The target is a histidine kinase from Burkholderia, possibly a single domain of it: MRTTKVIEETTVGSRSHVTEAPCDDTAQVIAAVERLNGIDRSTLVFDASDATVMTIGGGNDGRYVVFIASEIDAVLLNLATPEAPADETIELVTGGQRGGYPAQQCVDRATATRAAVYFVSTGGADPRLCWQTG

The starting binder is a nanobody of 118 residues: QVQLVESGGGLVQPGGSLRLSCVASGFTFGNYILNWFRQAPGKEREFVAGVLVYVNKLYYADSVKGRFTVSRDDAKNTVYLQMNSLKPEDTGVYYCKRIELFSGETLWGQGTQVTVSS

Computed backbone of the complex, before any changes:
């Protein structure tokens, strides 16, 4: 598989605590997305090596932001929900910090999970989902 | 107003060391990627090393592994590149680049010259 590590963050007060584990299978990916809660777990990273990562933030109220970044391929992609209202903002917690995100850049758990499973297998963006450059 | 300023470049002999700094101003610590790139005359800009700051995940190009080290001082909003055992092929302009993780906003510094020569 393309992804070699899953990195999970837990926030305790103002400090983050990071754990890292090998990325072994699809069930592990699904569980990691499910553990995001926008409270003490608000950032999840899948490391595909070669400076290629998928980062998922949020989890509060079943909403997520999803990014793929690769410095070697000069790619930054955001997973999108183009049908969401263009002027709506959703509050999410990412990296332990509350922020406002355009609703069109937020996805539900099923969509975030599908994107993560595809990325772990391939190192890339699921072409059946909607991605926007940053 | 967000700005990145590199410093610490200069002329150094082969085998020498330099420490580059990338100082961010006009914003506080957040979720971002901070990378070092370099560009030699007549060549494409190439990735050197970087950090996903929030989870402190470090990345190095193969050509610099074991010689260069990325570190940071969050209180000063600064990321460092410690360059040891410098070689003539390390010569170039070194840039820092910041990518805001969830907005995708990208910012480049102005660059600092590193010359490794006798």

The site lies mostly on the target's strands. It includes hydrophobic side chains such as Ile7, Val18, Val53, Phe67 and Leu76, acids such as Glu9, Asp47 and Glu71, and a loop carrying Gly95 and Gly96. Numbering is sequential along each chain and follows no antibody scheme.

All structures and outcomes here are computed, and none reflects a measured affinity. Each design mutates the baseline, meaning the best binder so far, and is compared with it.

What does Y59Q do? The binder's Tyr59, in CDR2, rests against the target's Asp47, Ala51 and Val53.

Prediction: The mutation is harmful in the model, and the baseline stays. No reliable pose emerges, so the contacts of Gln59 are unknown. Glutamine is polar but may miss the broad surface of the ring.

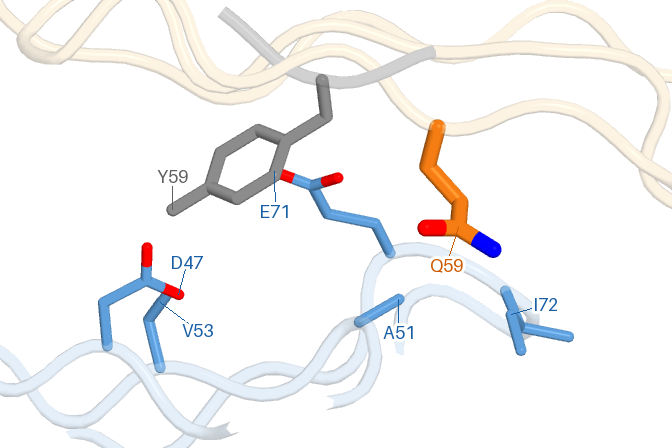
Y59Q near the target's Asp47, Ala51 and Val53, with the old side chain gray, the new one orange and target residues blue. Throughout, dashed lines are the polar contacts of just the one model drawn; the text follows the consensus of the predictions, so the two can differ.

How does Y59F fare? It keeps the ring that touches the target's Asp47, Ala51 and Val53 and removes only the hydroxyl.

Prediction: Predicted binding is reduced, so Tyr59 remains. Phe59 still meets Ala51 and Val53 but loses Asp47. Together with the glutamine result, this suggests that the position needs both a ring and a polar tip.

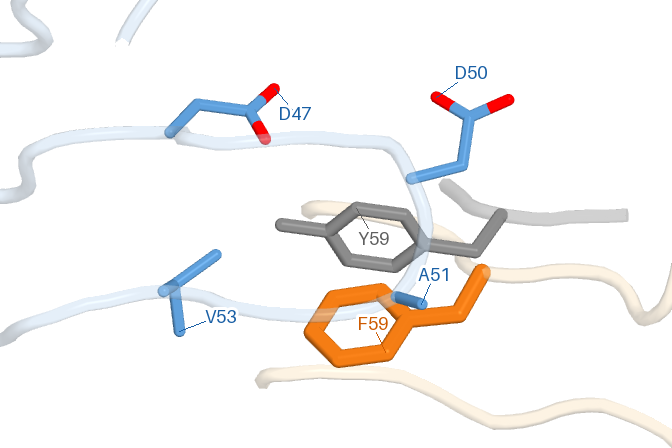
Y59F with the target's Asp47, Asp50, Ala51 and Val53.

What about Y54L with L58K, both in CDR2? The binder's Tyr54 hydrogen-bonds to the target's Glu9 and Thr11 and the backbone of Gly95 and Gly96, and leans on Thr43. Its Leu58 has no steady contact.

Prediction: The modelled interaction gets stronger, and both mutations enter the baseline. Leu54 only grazes the target's Ile7, Val18 and their neighbours, while Lys58 makes no lasting contact. The binder's Phe47 now reaches the target's Ile72, and its Phe102 reaches Thr43. A smaller side chain may let the binder settle differently, but neither mutation is tested alone.

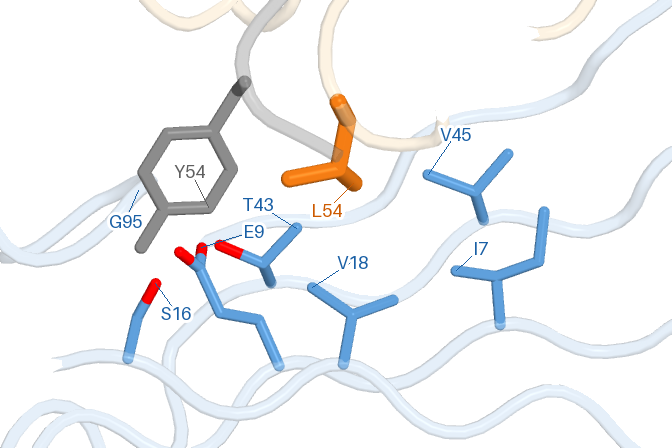
Y54L among the target's Ile7, Glu9, Val18, Thr43 and Val45.

What happens when N35K is paired with Y59I? The binder's Asn35, in CDR1, hydrogen-bonds to the target's Glu71. Its Tyr59 now hydrogen-bonds to Asp47 and lies against Asp50 and Ala51.

Prediction: This design is expected to be a much weaker binder and is dropped. The model cannot place it with confidence. Isoleucine lacks both ring and hydroxyl, and lysine may be too long despite the nearby acid, though either could be responsible.

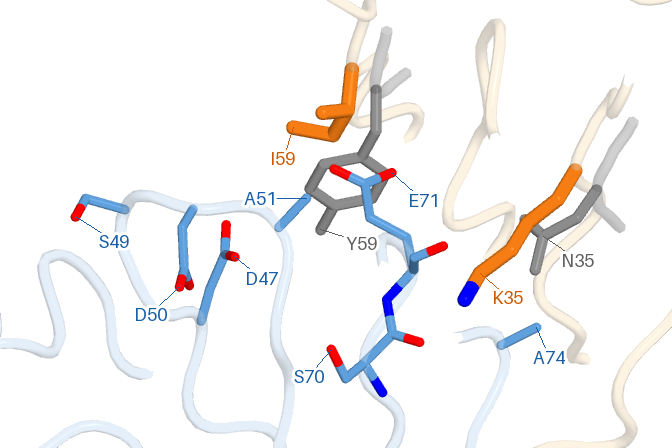
Y59I and N35K near the target's Asp47, Asp50, Ala51 and Glu71.

How do I33Y and F102M affect the interface? The binder's Ile33, in CDR1, brushes the target's Val53 and Ala69. Its Phe102, in CDR3, sits against Thr43, Thr55, Ile56, Gly57, Thr94 and Gly95.

Prediction: The pair underperforms badly in silico, leaving the baseline as it is. Tyr33 gains a hydrogen bond to the target's Ala51 backbone and touches Val53 and Glu71, but Met102 keeps only Thr55, Gly57 and Thr94. A flat ring probably covers this glycine-rich surface better, although crowding by Tyr33 could also contribute.

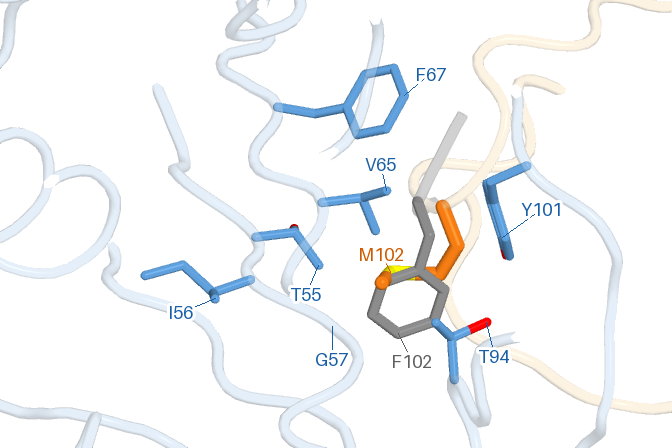
F102M with the target's Thr55, Ile56, Gly57 and Thr94.

What does G104L do in CDR3? The binder's Gly104 makes only glancing contact with the target's Phe67 and Asn78.

Prediction: The mutation is predicted to be helpful and joins the baseline. Leu104 nestles against the target's Phe67, Leu76 and Leu77, while the binder's Ile99 loses Phe67 and Leu76. Leucine seems to take over this hydrophobic patch, and burying such a surface is generally favorable.

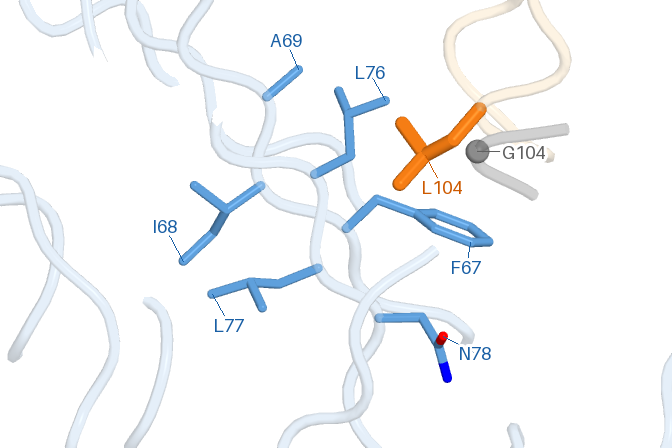
G104L beside the target's Phe67, Leu76, Leu77 and Asn78.

What is the effect of L52F? The binder's Leu52, in CDR2, lightly touches the target's Ile7, Val45 and Val53.

Prediction: The modelled interaction gets much weaker, and Leu52 is retained. Phe52 does press on the target's Val45 and Val53, but the binder's Leu54 loses Ile7 and its Phe37 loses Glu71. The rigid ring may disturb the seating of the surrounding residues.

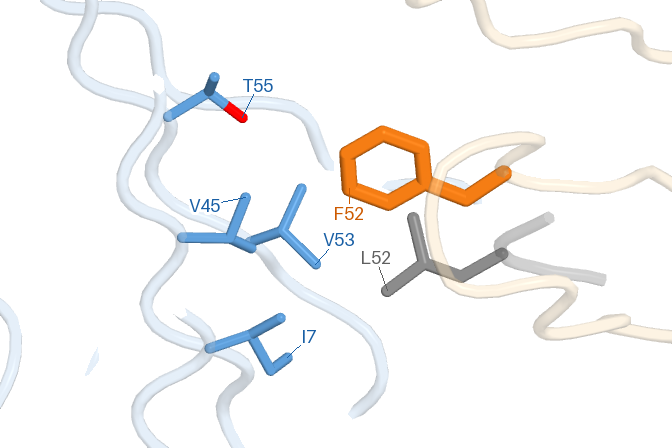
L52F with the target's Ile7, Val45, Val53 and Thr55.

How do S103E and L104F fare together? The binder's Ser103 skims the target's Phe67, and its Leu104 lies on Phe67, Leu76 and Leu77.

Prediction: Predicted binding is sharply reduced, so neither is kept. Glu103 just reaches the target's Tyr101, and Phe104 rests on Asn78, away from the hydrophobic patch. The ring may fit poorly, or the added negative charge may be unwelcome on an acidic target.

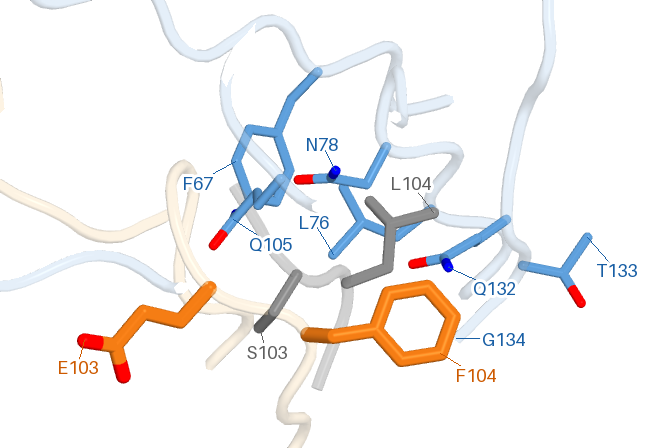
L104F and S103E near the target's Phe67, Leu76 and Asn78, with the old binder laid onto the new pose.

What follows from G30R? The binder's Gly30, in CDR1, has no consistent contact with the target.

Prediction: This design outperforms the baseline in silico and replaces it. Arg30 forms a salt bridge with the target's Glu9, once a partner of the binder's Tyr54. A long, positive side chain likely pays off by pairing with that acid at little cost to other contacts.

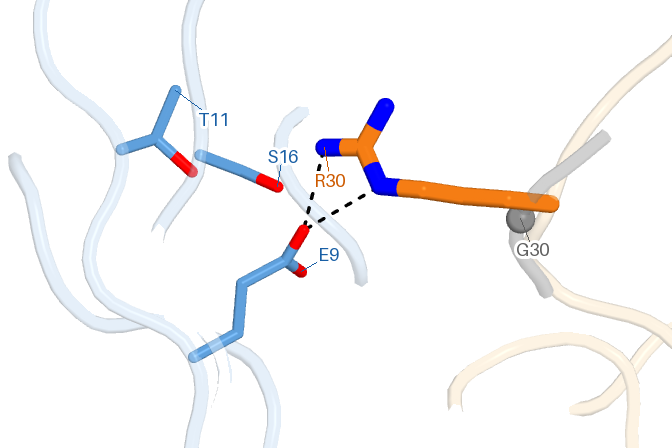
G30R with the target's Glu9, Thr11 and Ser16.

What does I99V do in CDR3? The binder's Ile99 currently lies against the target's Glu71.

Prediction: Predicted binding is improved, and Val99 is carried forward. Shorter by one carbon, it packs against the target's Leu76 instead. A hydrophobic neighbour plausibly suits it better than a charged one.

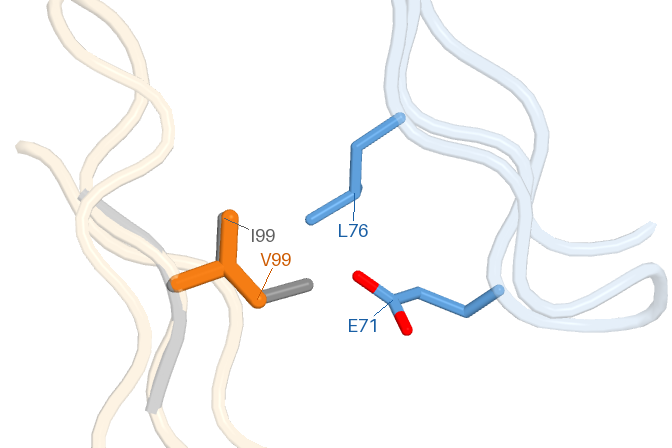
I99V near the target's Glu71 and Leu76.

What happens with L104G in this setting? It removes the binder's side chain that covers the target's Phe67, Leu76 and Leu77.

Prediction: The reversal is predicted to be harmful, so Leu104 stays. Gly104 hardly meets the patch, and the binder's Leu101 and Phe102 lose backbone hydrogen bonds to the target's Thr55 and Tyr101, respectively. The binder's Val99 picks up Phe67, apparently too little to compensate.

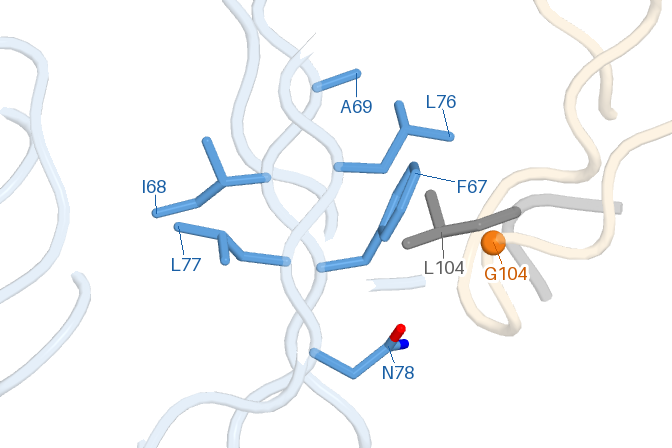
L104G with the target's Phe67, Leu76, Leu77 and Asn78.

How does L104G fare alongside V55I? The binder's Val55, in CDR2, touches the target's Ile7, and its Leu104 covers the Phe67 patch.

Prediction: A weaker binder is expected, and the baseline holds. Ile55 touches the same Ile7 without finding another partner, while Gly104 leaves only faint contacts. Losing leucine could account for the result by itself.

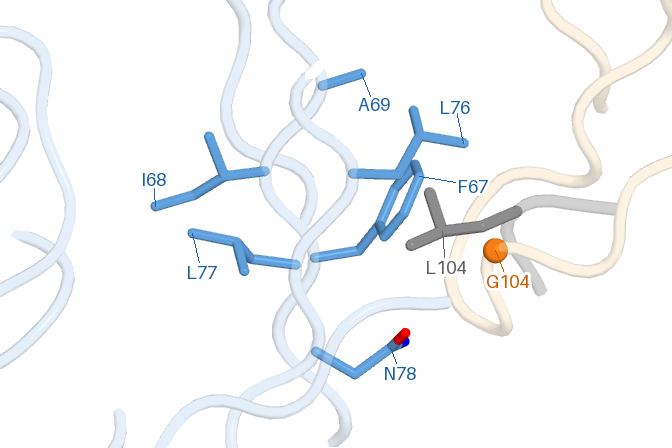
L104G beside the target's Phe67, Leu76 and Leu77.

What about V55I with E100N? The binder's Val55 rests on the target's Ile7, while its Glu100, in CDR3, has no steady partner.

Prediction: The design underperforms in silico and is set aside. Ile55 still meets Ile7, and Asn100 makes no regular contact. The binder's Tyr59 loses the target's Asp47 and Ser49, which may matter, but the contacts do not show which mutation is responsible.

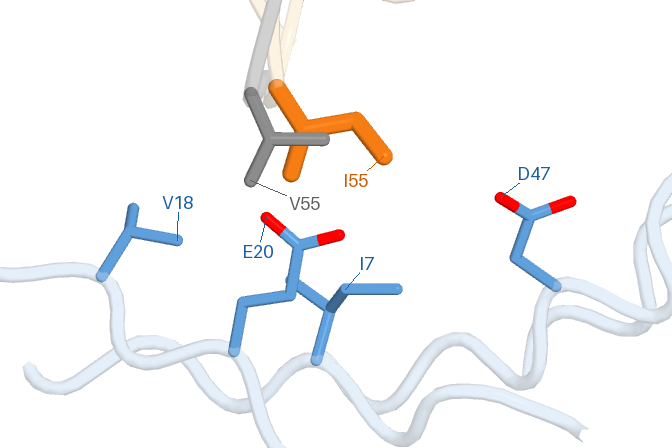
V55I with the target's Ile7, Val18, Glu20 and Asp47.

What do V53I and L104G do together? The binder's own Val53, in CDR2, has no stable target contact, and its Leu104 sits on the target's Phe67, Leu76 and Leu77.

Prediction: The modelled interaction gets weaker, so both are discarded. Ile53 finds no partner either, and Gly104 only skims the patch. The outcome resembles that of L104G alone.

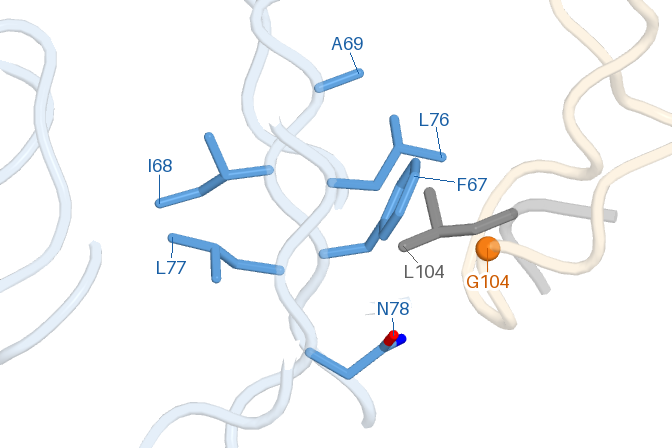
L104G near the target's Phe67, Leu76 and Asn78.

How does L52I fare? It moves the branch point of a binder side chain that grazes the target's Ile7, Val45 and Val53.

Prediction: Predicted binding is reduced, and leucine stays. Ile52 packs against the target's Val53, but the binder's Leu54 loses Val18 and its Tyr59 loses Asp47. As with phenylalanine, closer contact here seems to cost contacts nearby.

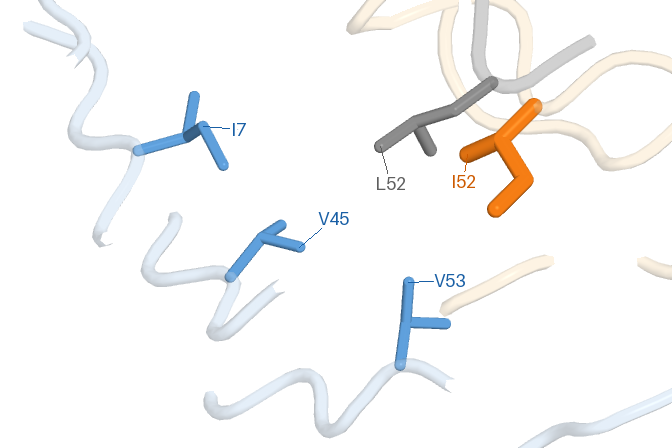
L52I with the target's Ile7, Val45 and Val53.

What happens when Y32S accompanies L104G? The binder's Tyr32, in CDR1, has no steady target contact, while its Leu104 lies on the target's Phe67, Leu76 and Leu77.

Prediction: This is expected to be a stronger binder, and it becomes the baseline with both mutations. Ser32 has no steady partner, and Gly104 makes little contact. Elsewhere, the binder's Thr28 hydrogen-bonds to the target's Gln97, its Arg30 reaches Ser16, and its Asn35 leaves Glu71 to hydrogen-bond with Asp73. Since L104G alone is unfavorable on the same baseline, Y32S appears to make the difference, perhaps by letting CDR1 settle differently.

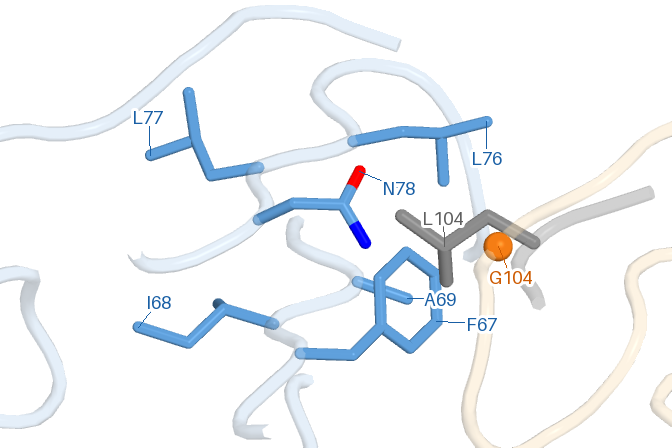
L104G with the target's Phe67, Leu76, Leu77 and Asn78.

What is the effect of G104W? The binder's Gly104 sits in light contact with the target's Phe67, Leu76 and Asn78.

Prediction: The mutation is predicted to be very harmful, and glycine remains. Trp104 meets the target's Phe67 and Gly134, but the binder's Val99 loses Phe67, and its Phe37 and Lys97 lose their packing on Asp73. The patch can accommodate leucine, yet a large ring probably displaces its neighbours.

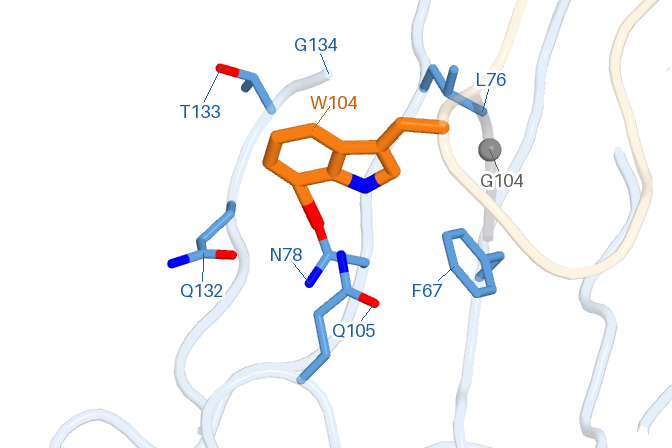
G104W with the target's Phe67, Leu76, Asn78 and Gly134.

What does N35A do? The binder's Asn35 now hydrogen-bonds to the target's Asp73.

Prediction: The modelled interaction gets weaker, so Asn35 is kept. Ala35 has no lasting contact, and the binder's Phe37 and Lys97 no longer pack on Asp73, with Lys97 forming a salt bridge to Glu71. The asparagine's hydrogen bond likely helps hold this acidic loop in place.

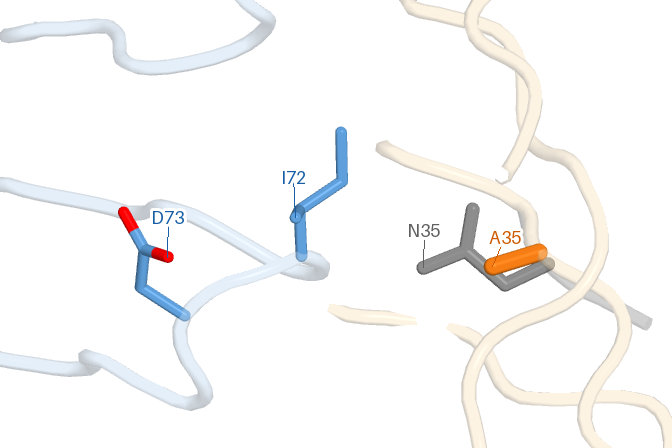
N35A near the target's Ile72 and Asp73.

The best design overall comes from the Y32S and L104G step and differs from the start by G30R, Y32S, Y54L, L58K and I99V. Its interface is confidently modelled, and its predicted binding is greatly improved over the start: QVQLVESGGGLVQPGGSLRLSCVASGFTFRNSILNWFRQAPGKEREFVAGVLVLVNKKYYADSVKGRFTVSRDDAKNTVYLQMNSLKPEDTGVYYCKRVELFSGETLWGQGTQVTVSS

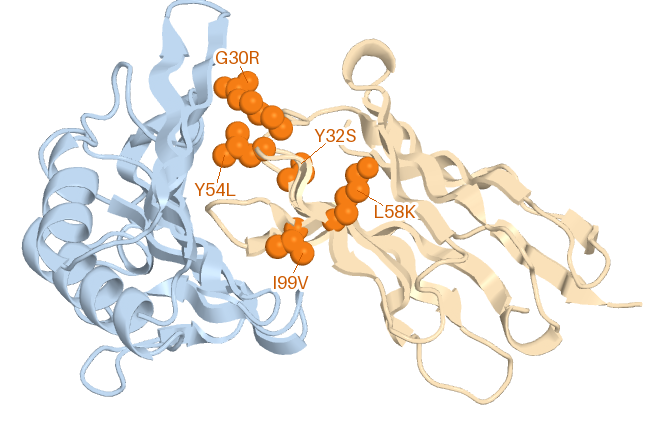
The whole final complex, with the target pale blue, the binder pale orange and side chains that differ from the start as orange spheres.

The predictions favor a binder that answers this target's acids with positive or hydrogen-bonding side chains: Arg30 for the target's Glu9, Lys57 for Asp47, and Asn35 and Lys97 for Asp73. They favor tyrosine at binder position 59, by the target's Ala51 and Ile72. The binder's Phe102 spreads over the surface around the target's Gly57 and Thr94, supported by backbone hydrogen bonds from the binder's Leu101 and Ser103.

On the hydrophobic patches, modest aliphatic side chains do well in the models: the binder's Leu54 and Val55 by the target's Val18 and Ile7, and its Val99 by Phe67 and Leu76. Binder position 104 depends on context, with leucine preferred alongside Tyr32 and glycine working alongside Ser32. Leucine with Ser32 is untested. The predictions argue against large rings at binder positions 52 and 104, isoleucine at 52, and replacing Tyr59 or Asn35, and they caution against giving up the ring of Phe102.